Interviewer: The target is a CpXC domain-containing protein from Cryptobacteroides: MGGQKEKVSCRSCGKTTELEYASSVNVALNPELKQQVRSGSLFLWTCPECGSANLLNLPFLYHDPGEKLMILLSPSPVRSEDLPEGYTGRQVRSVGELVEKINIFDSGLDDIVIEMCKYVTCHELGKDVRLKFFKLGGADSEMTFTYPEDGQMQMVEVGFKVYEDCAGIVNRNPAMRQAATGLSEINQDWLSRFFA

The starting nanobody, numbered sequentially, is: DVQLVESGGGLVQAGGSLGLSCAASGTIDLPLSMGWYRQAPGKQREMVATSRTVLKPKYADSAKGRFTISRDNAKNTVYLQMNSLKPEDTAVYYCNYKTLSRGFDFEEYWGQGTQVTVSS

Computed backbone of the complex, before any changes:
Amino acid sequence: MGGQKEKVSCRSCGKTTELEYASSVNVALNPELKQQVRSGSLFLWTCPECGSANLLNLPFLYHDPGEKLMILLSPSPVRSEDLPEGYTGRQVRSVGELVEKINIFDSGLDDIVIEMCKYVTCHELGKDVRLKFFKLGGADSEMTFTYPEDGQMQMVEVGFKVYEDCAGIVNRNPAMRQAATGLSEINQDWLSRFFA
Amino acid sequence: DVQLVESGGGLVQAGGSLGLSCAASGTIDLPLSMGWYRQAPGKQREMVATSRTVLKPKYADSAKGRFTISRDNAKNTVYLQMNSLKPEDTAVYYCNYKTLSRGFDFEEYWGQGTQVTVSS
């Protein structure tokens, strides 16, 4: 686990402070920190001048050796680095995207397939909204996706059959998985590159 | 190629019932919606009922409580059970499928239509 110092500015009052923050977590070595990552609390900073809570968007590496998973949070895209053999690598640009990826992988799901599920679900809703995976749960194993609309957070439940069907389409297009090497940024824009 | 074939149309007296079916031939990678539209002489084609993958089935106001849509995914077949038929239900009924292709395009297919005539 590494500590780093960065200068951050409070979004409310503009005060700049040098902050020491954890730039990586290994959840096998520090399982208690996984919940702080998932809740987002690890990334909160209270400004000492005005008391406002700030969500830090600084470089951060999430490492789960048990799932052979590395997710790099970086506000700017970085070039892929070599990964340990058998590892899945991802990069994301926000804490919200980091939490989403963790939820997907912890559910035993493939985030490429989840992006296809989002694509199909948005089309059926007839809405131009940004879906995020929230959970897989319940006796019927339904996926819950969330999206903002009119200042409120909406939820849509999607049967797991949709995931299985979307997985079939993804598996019949092996170029998608072949393109997902290194620290890949897997999102709707990435998915659109495979449109015919 | 995908072709849709409707069946079950015909002549029925007011108050009667009729079952429509529509089967797809060919390969469909991912069916998203399967539904029924109708067009009476001199009128625009209108949605009657649509079976959707994520959301609940959608019904036109004129069909609610009288018509029931169902589907058999193993047979790529959609059904419309029409009860309490009225002369106003007289139209050509068209099957409509919306799918996601292997190239990730949303595609739409239509059947040739089947005539439903409800006599008073």
């Amino acid at each position: 686990m590494g500590g780093q110092k960065e200068k951050v500015s409070c979004r409310s009052c503009g005060k700049t402070t040098e902050l020491e923050y954890a730039s990586s977590v290994n959840v096998a070595l520090n399982p208690e920190l996984k919940q702080q990552v998932r809740s987002g609390s690890l990334f909160l900073w209270t400004c000492p001048e005005c008391g406002s809570a700030n969500l830090l968007n600084l470089p951060f590496l999430y490492h789960d050796p048990g799932e052979k998973l590395m997710i790099l949070l970086s506000p700017s895209p970085v070039r892929s680095e070599d990964l340990p053999e058998g590892y899945t690598g991802r990069q994301v640009r926000s804490v919200g995207e980091l939490v989403e990826k963790i939820n997907i992988f912890d559910s035993g799901l493939d985030d490429i397939v989840i992006e296809m599920c989002k694509y199909v679900t948005c089309h059926e809703l007839g809405k131009d909204v940004r879906l995020k995976f929230f959970k897989l749960g319940g006796a019927d194993s339904e996926m819950t996706f969330t999206y903002p609309e009119d200042g409120q957070m909406q939820m849509v439940e999607v049967g797991f059959k949709v995931y299985e069907d979307c997985a079939g389409i993804v598996n019949r297009n092996p170029a998608m998985r072949q393109a997902a090497t290194g620290l890949s940024e897997i999102n709707q824009d990435w998915l659109s590159r495979f449109f015919a | 190629d995908v072709q849709l074939v409707e069946s079950g149309g015909g002549l029925v007296q007011a108050g009667g019932s009729l079952g429509l079916s529509c089967a797809a031939s060919g390969t469909i990678d991912l069916p998203l919606s399967m539904g029924w539209y109708r067009q009476a002489p001199g009128k625009q084609r209108e949605m009657v009922a649509t079976s959707r993958t994520v959301l609940k089935p959608k019904y036109a106001d004129s069909a609610k409580g009288r018509f029931t849509i169902s589907r058999d995914n193993a047979k790529n077949t959609v059904y419309l059970q029409m009860n309490s038929l009225k002369p106003e239900d007289t139209a050509v009924y068209y099957c409509n499928y919306k799918t996601l292709s292997r190239g990730f395009d949303f595609e739409e297919y239509w059947g040739q239509g089947t005539q439903v005539t409800v006599s008073s």

Designer: All structures and binding outcomes here are computed, with no experiment behind them.

Interviewer: The binder's Thr53 hydrogen-bonds through its backbone to target Glu124, while Lys98 has no steady contact. True or false: Thr53→Ser/Lys98→Val weakens binding.

Designer: False, predicted binding strengthens. Ser53 keeps the bond and Val98 grazes target His123, which hardly explains the gain. This mutant becomes the template, the design that subsequent substitutions build on.

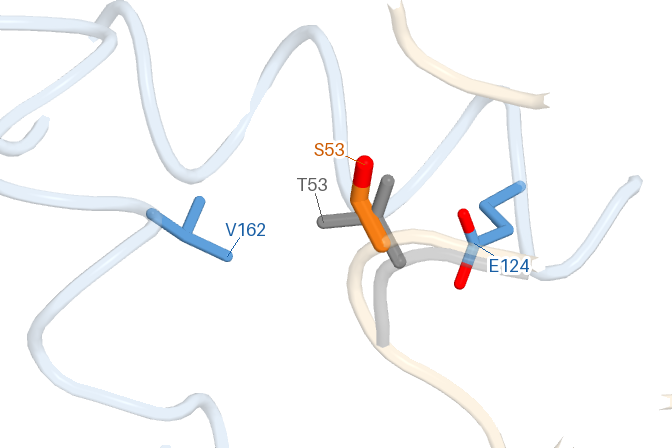
Thr53→Ser near target Glu124 and Val162, with the old side chain gray, the new orange and target residues blue. Here and below, any dashes link polar atoms that lie close in one sampled model; a bond that most other predictions lack is treated as absent in the text.

Interviewer: Leu32 rests on target Val120, and Gly103 shares a backbone hydrogen bond with target Ala196. What is the expected effect of Leu32→Trp/Gly103→Pro?

Designer: It is expected to diminish binding. Trp32 adds contacts with target Val162 and Glu124, but Pro103, lacking an amide hydrogen, only rests against Ala196. Asp29's salt bridge to target Arg172 and Phe104's backbone bond to target Tyr119 also disappear, probably outweighing the gains.

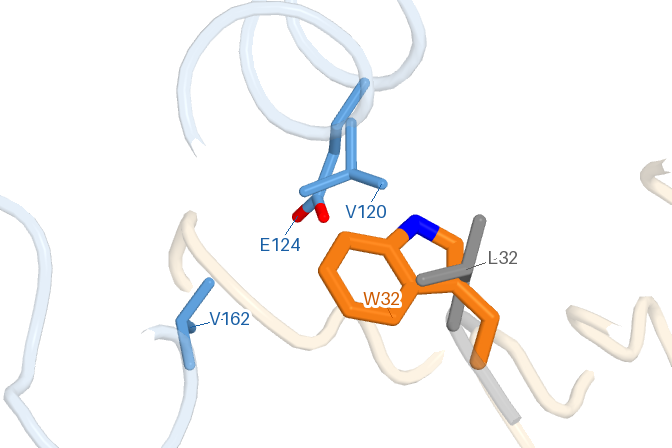
Leu32→Trp near target Val120, Glu124 and Val162.

Interviewer: Ser53 bonds to target Glu124, and Leu100 brushes target Met116, Tyr119, Val120 and Ile169. Would Ser53→Gln/Leu100→Tyr bind more weakly than the template, or more strongly?

Designer: Far more weakly, by prediction. No reliable pose emerges, so contacts cannot explain it, though both larger side chains might crowd the interface.

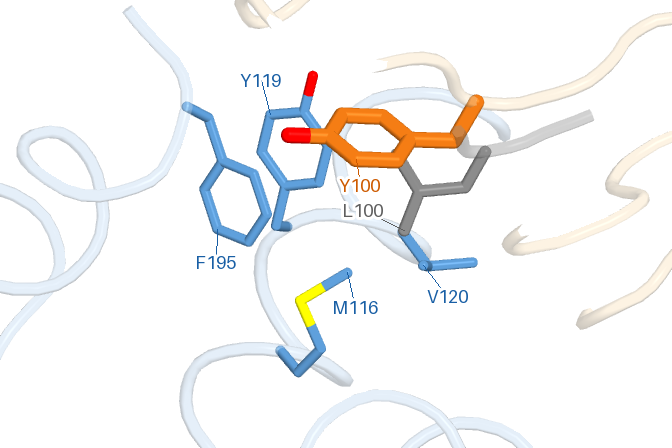
Leu100→Tyr near target Met116, Tyr119, Val120 and Phe195.

Interviewer: Phe104 sits among target Met116, Ile169, Asn173, Met176, Phe194 and Phe195, and Phe106 covers target Tyr119, Val120 and His123. True or false: Phe104→Met/Phe106→Ile weakens binding.

Designer: True, as modelled. Met104 retains only Met116, Met176 and Phe195, Ile106 only Tyr119, and the backbone bonds to target Tyr119 and Ala196 vanish. The CDR3 rings seem to fill this largely hydrophobic surface better.

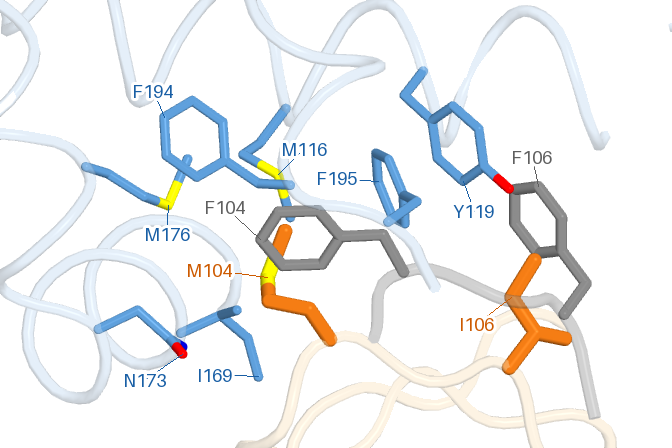
Phe104→Met/Phe106→Ile near target Met116, Tyr119, Met176 and Phe195.

Interviewer: Leu30 lies against target Asp165 and Ile169, while Leu55 touches target Leu125 and bonds to Glu124. What should Leu30→Ala/Leu55→Ile do?

Designer: It is expected to diminish binding greatly. The binder cannot be placed confidently, leaving the cause, and each substitution's share, unclear.

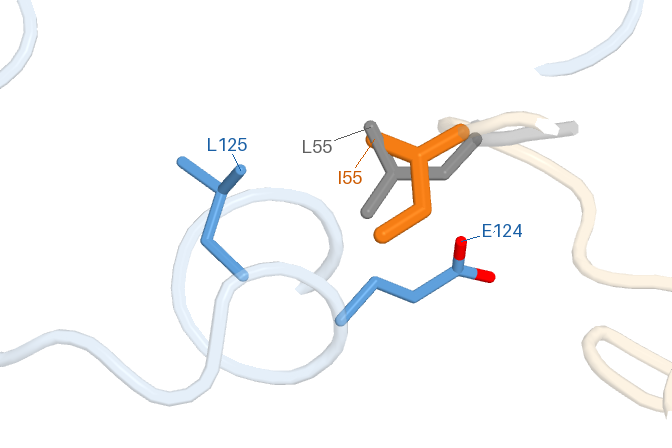
Leu55→Ile near target Glu124 and Leu125.

Interviewer: Leu30 has that same packing, and Arg102 sits near the like-charged target Arg172. Is Leu30→Ile/Arg102→Thr weaker or stronger?

Designer: Weaker, the prediction says. Ile30 keeps leucine's partners, and Thr102 removes the charge conflict while skimming target Arg172 and Asn173. These contacts don't account for the loss.

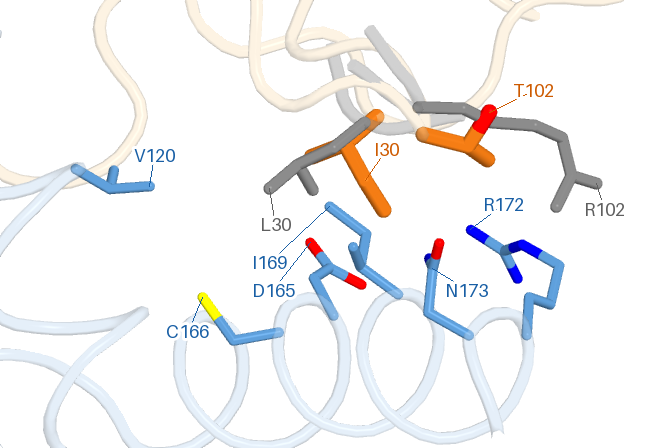
Leu30→Ile/Arg102→Thr near target Asp165, Ile169, Arg172 and Asn173.

Interviewer: Leu32 touches target Val120, and Ser53 bonds to target Glu124. True or false: Leu32→Lys/Ser53→Arg makes a weaker binder.

Designer: True, and the predicted drop is large. Arg53 forms a salt bridge with target Asp165, but the binder shifts, Asp29 loses its own bridge, and Lys32 only grazes Glu124. A charge probably suits the hydrophobic Val120 poorly.

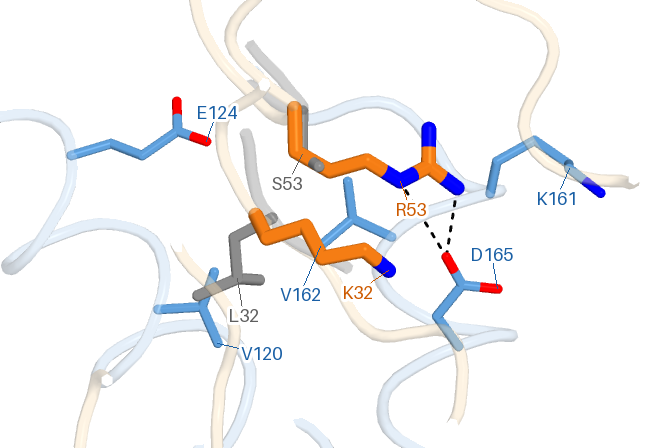
Leu32→Lys/Ser53→Arg near target Val120, Glu124 and Asp165.

Interviewer: Leu55 contacts target Glu124 and Leu125, and Gly103 bonds to target Ala196. What do you expect from Leu55→Tyr/Gly103→Ile?

Designer: Sharply diminished predicted binding. There is no trustworthy pose to interpret, though added bulk could disturb either position's backbone bond.

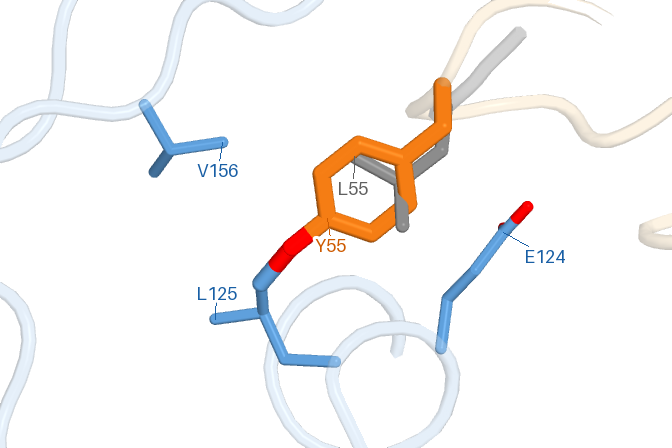
Leu55→Tyr near target Glu124, Leu125 and Val156.

Interviewer: In CDR1, Pro31 has no steady contact and Leu32 rests on target Val120. Would Pro31→Phe/Leu32→Ala be weaker or stronger?

Designer: Stronger in the prediction, so this becomes the template. Ala32 loses contact, but Phe31 spreads over target Val120, Val162, Asp165, Cys166 and Ile169. The binder's Ser33, Arg52 and Ser53 gain hydrogen bonds to target Glu124. The ring plausibly fills a mostly nonpolar patch, with alanine making room.

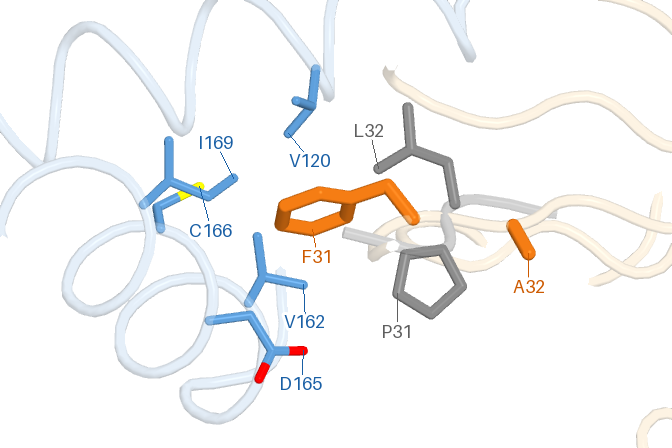
Pro31→Phe/Leu32→Ala near target Val120, Val162, Cys166 and Ile169.

Interviewer: Arg52 and Leu55 hold target Glu124, Gly103 bonds to target Ala196, and Phe106 covers target Tyr119, Val120 and His123. True or false: Arg52→Tyr/Leu55→Ile/Gly103→Pro/Phe106→Asn weakens binding.

Designer: True, modelled binding falls steeply, with no dependable pose. Disturbing CDR2 and CDR3 together may be too much, but no single substitution can be blamed.

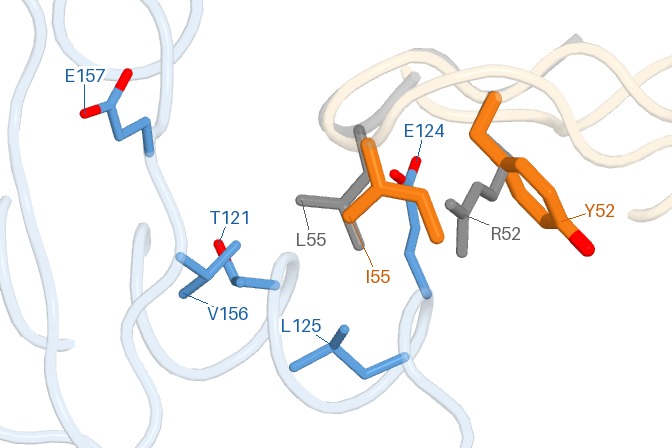
Arg52→Tyr/Leu55→Ile near target Thr121, Glu124 and Leu125.

Interviewer: Leu30 touches target Asp165 and Ile169, Ser53 bonds to target Glu124, Val98 grazes target His123, and Phe104 fills the pocket by target Phe195. What is expected of Leu30→Met/Ser53→Lys/Val98→His/Phe104→Lys?

Designer: It is expected to diminish binding. Met30 keeps only Asp165, which Lys53 also pairs with, though near the like-charged target Lys161. His98 still grazes His123. The binder moves, Lys104 has no steady partner, and Phe106 loses packing. Lysine probably cannot settle in that greasy pocket.

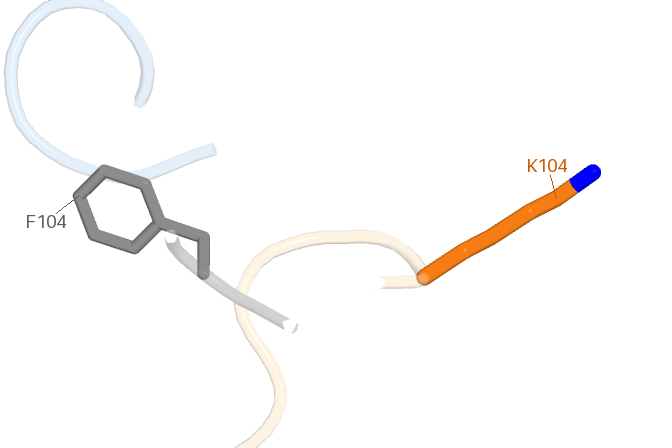
Phe104→Lys, with the old binder laid onto the new pose.

Interviewer: Asp29, Ser101 and Asp105 currently lack steady contacts, while Gly103 bonds to target Ala196. Is Asp29→Lys/Ser101→Gly/Gly103→Asn/Asp105→Arg weaker or stronger?

Designer: Stronger, as computed, and all four join the template. Asn103 keeps the backbone bond and also leans on Ala196, while Arg105 brushes target Tyr119, Phe195 and Ala196. Extra packing or added positive charge may help, but their effects cannot be separated.

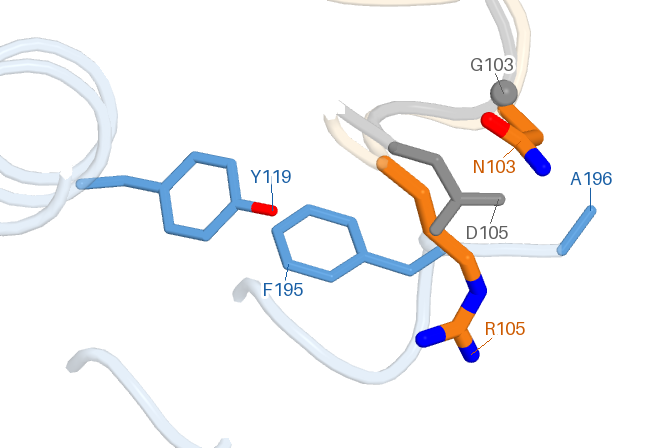
Gly103→Asn/Asp105→Arg near target Tyr119, Phe195 and Ala196.

Interviewer: Leu30 touches target Asp165 and Ile169, Thr99 has no steady partner, and Phe104 occupies its pocket. True or false: Leu30→Pro/Thr99→Tyr/Phe104→Leu weakens binding.

Designer: False, it is predicted to strengthen, making this the template. Neither Pro30 nor Tyr99 makes steady contact. Leu104 keeps just the backbone bond to target Tyr119 and packing against target Phe195, which Arg105 now shares. The contacts don't explain the gain, though proline might stiffen CDR1.

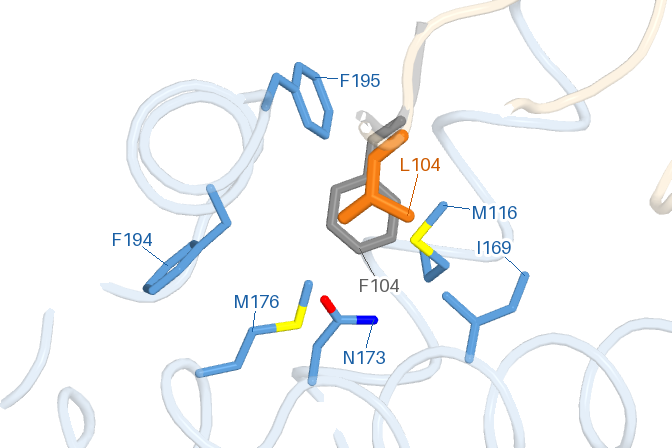
Phe104→Leu near target Met116, Ile169, Met176 and Phe195.

Interviewer: Phe31 covers the patch around target Val162, and Asn103 bonds to and leans on target Ala196. What should Phe31→Tyr/Asn103→Gly do?

Designer: It is expected to diminish binding greatly. Tyr31 keeps the packing and adds a hydrogen bond to Val162's backbone, but Ser53 loses a bond to target Glu124, and Gly103 retains only its backbone bond. Since glycine serves in earlier templates, I suspect the hydroxyl, though it isn't isolated.

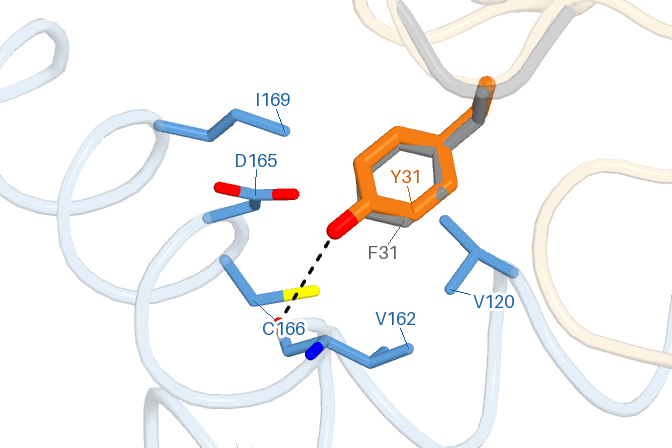
Phe31→Tyr near target Val120, Val162, Asp165 and Ile169.

Interviewer: Phe31 covers that same patch, and Leu104 contacts target Tyr119 and Phe195. Would Phe31→Leu/Leu104→Tyr be weaker or stronger?

Designer: Weaker, by prediction. Tyr104 fills the pocket and hydrogen-bonds to target Asn173, but Leu31 reaches only target Val162 and Asp165, and the binder's Asn103 and Arg105 lose packing. A fuller pocket apparently doesn't compensate.

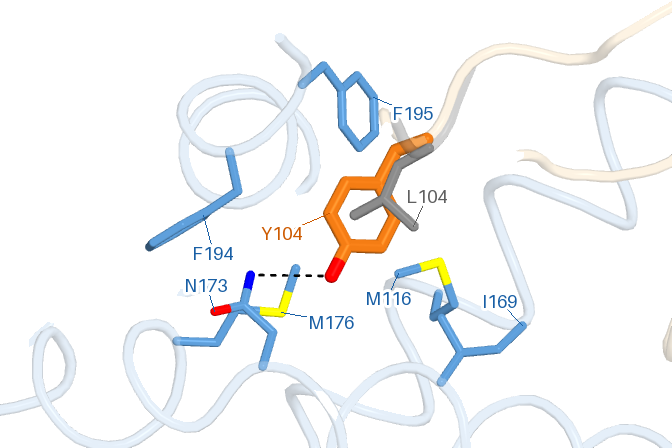
Leu104→Tyr near target Met116, Asn173, Phe194 and Phe195.

Interviewer: Val54 nestles among target Thr121, Glu124, Val158 and Val162, and Phe106 covers target Tyr119, Val120 and His123. True or false: Val54→Asn/Phe106→Met weakens binding.

Designer: True, by a wide predicted margin. Asn54 gains a hydrogen bond to Glu124 but leaves Thr121 and Val158, the binder's Ser33 and Ser53 lose bonds to Glu124, and Met106 misses Tyr119. Asparagine may compete with the serines while sacrificing nonpolar packing.

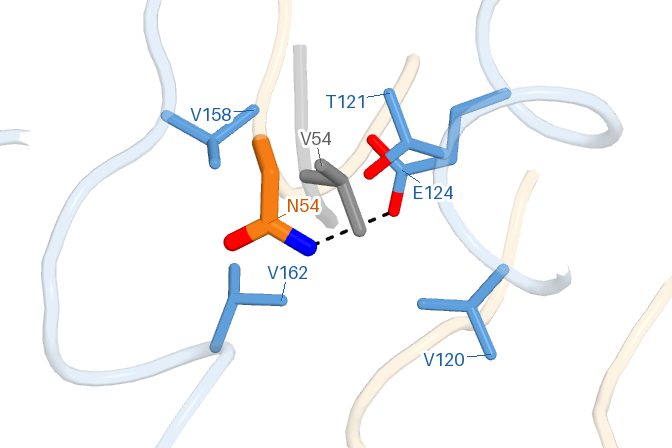
Val54→Asn near target Thr121, Glu124, Val158 and Val162.

Interviewer: Which design comes out best?

Designer: The one carrying Asp29→Lys/Leu30→Pro/Pro31→Phe/Leu32→Ala/Thr53→Ser/Lys98→Val/Thr99→Tyr/Ser101→Gly/Gly103→Asn/Phe104→Leu/Asp105→Arg. It is predicted to bind far better than the start, with a confidently modelled interface.

Its sequence is: DVQLVESGGGLVQAGGSLGLSCAASGTIKPFASMGWYRQAPGKQREMVATSRSVLKPKYADSAKGRFTISRDNAKNTVYLQMNSLKPEDTAVYYCNYVYLGRNLRFEEYWGQGTQVTVSS

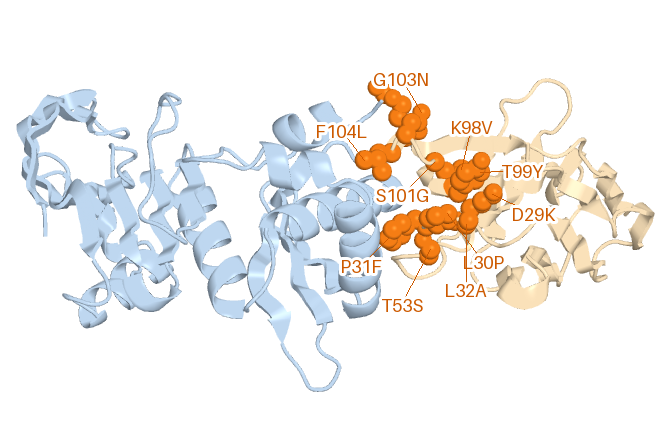
The final complex, with the target pale blue, the binder pale orange and side chains differing from the start as orange spheres.

Interviewer: What does this target want from a binder?

Designer: The predictions favor nonpolar packing on its helices around a hydrogen-bonded target Glu124. In CDR1, that means phenylalanine at 31, over target Val120, Val162 and Ile169, paired with a small residue at 32. The binder's Ser33, Arg52 and Ser53, with the backbone of 53 to 55, hold Glu124, while Val54 and Leu55 supply hydrophobic contact.

In CDR3, they favor backbone bonds from 103 and 104 to target Ala196 and Tyr119, a hydrophobic 104, where leucine suffices, Leu100 against target Met116, and an aromatic 106 over target Tyr119 and His123.

They disfavor mutants with proline at 103, long side chains at 53, charge at 32 or 104, polar groups at 31 or 54, or isoleucine or tyrosine at 55. Because every mutant combines substitutions, each of these preferences remains an inference.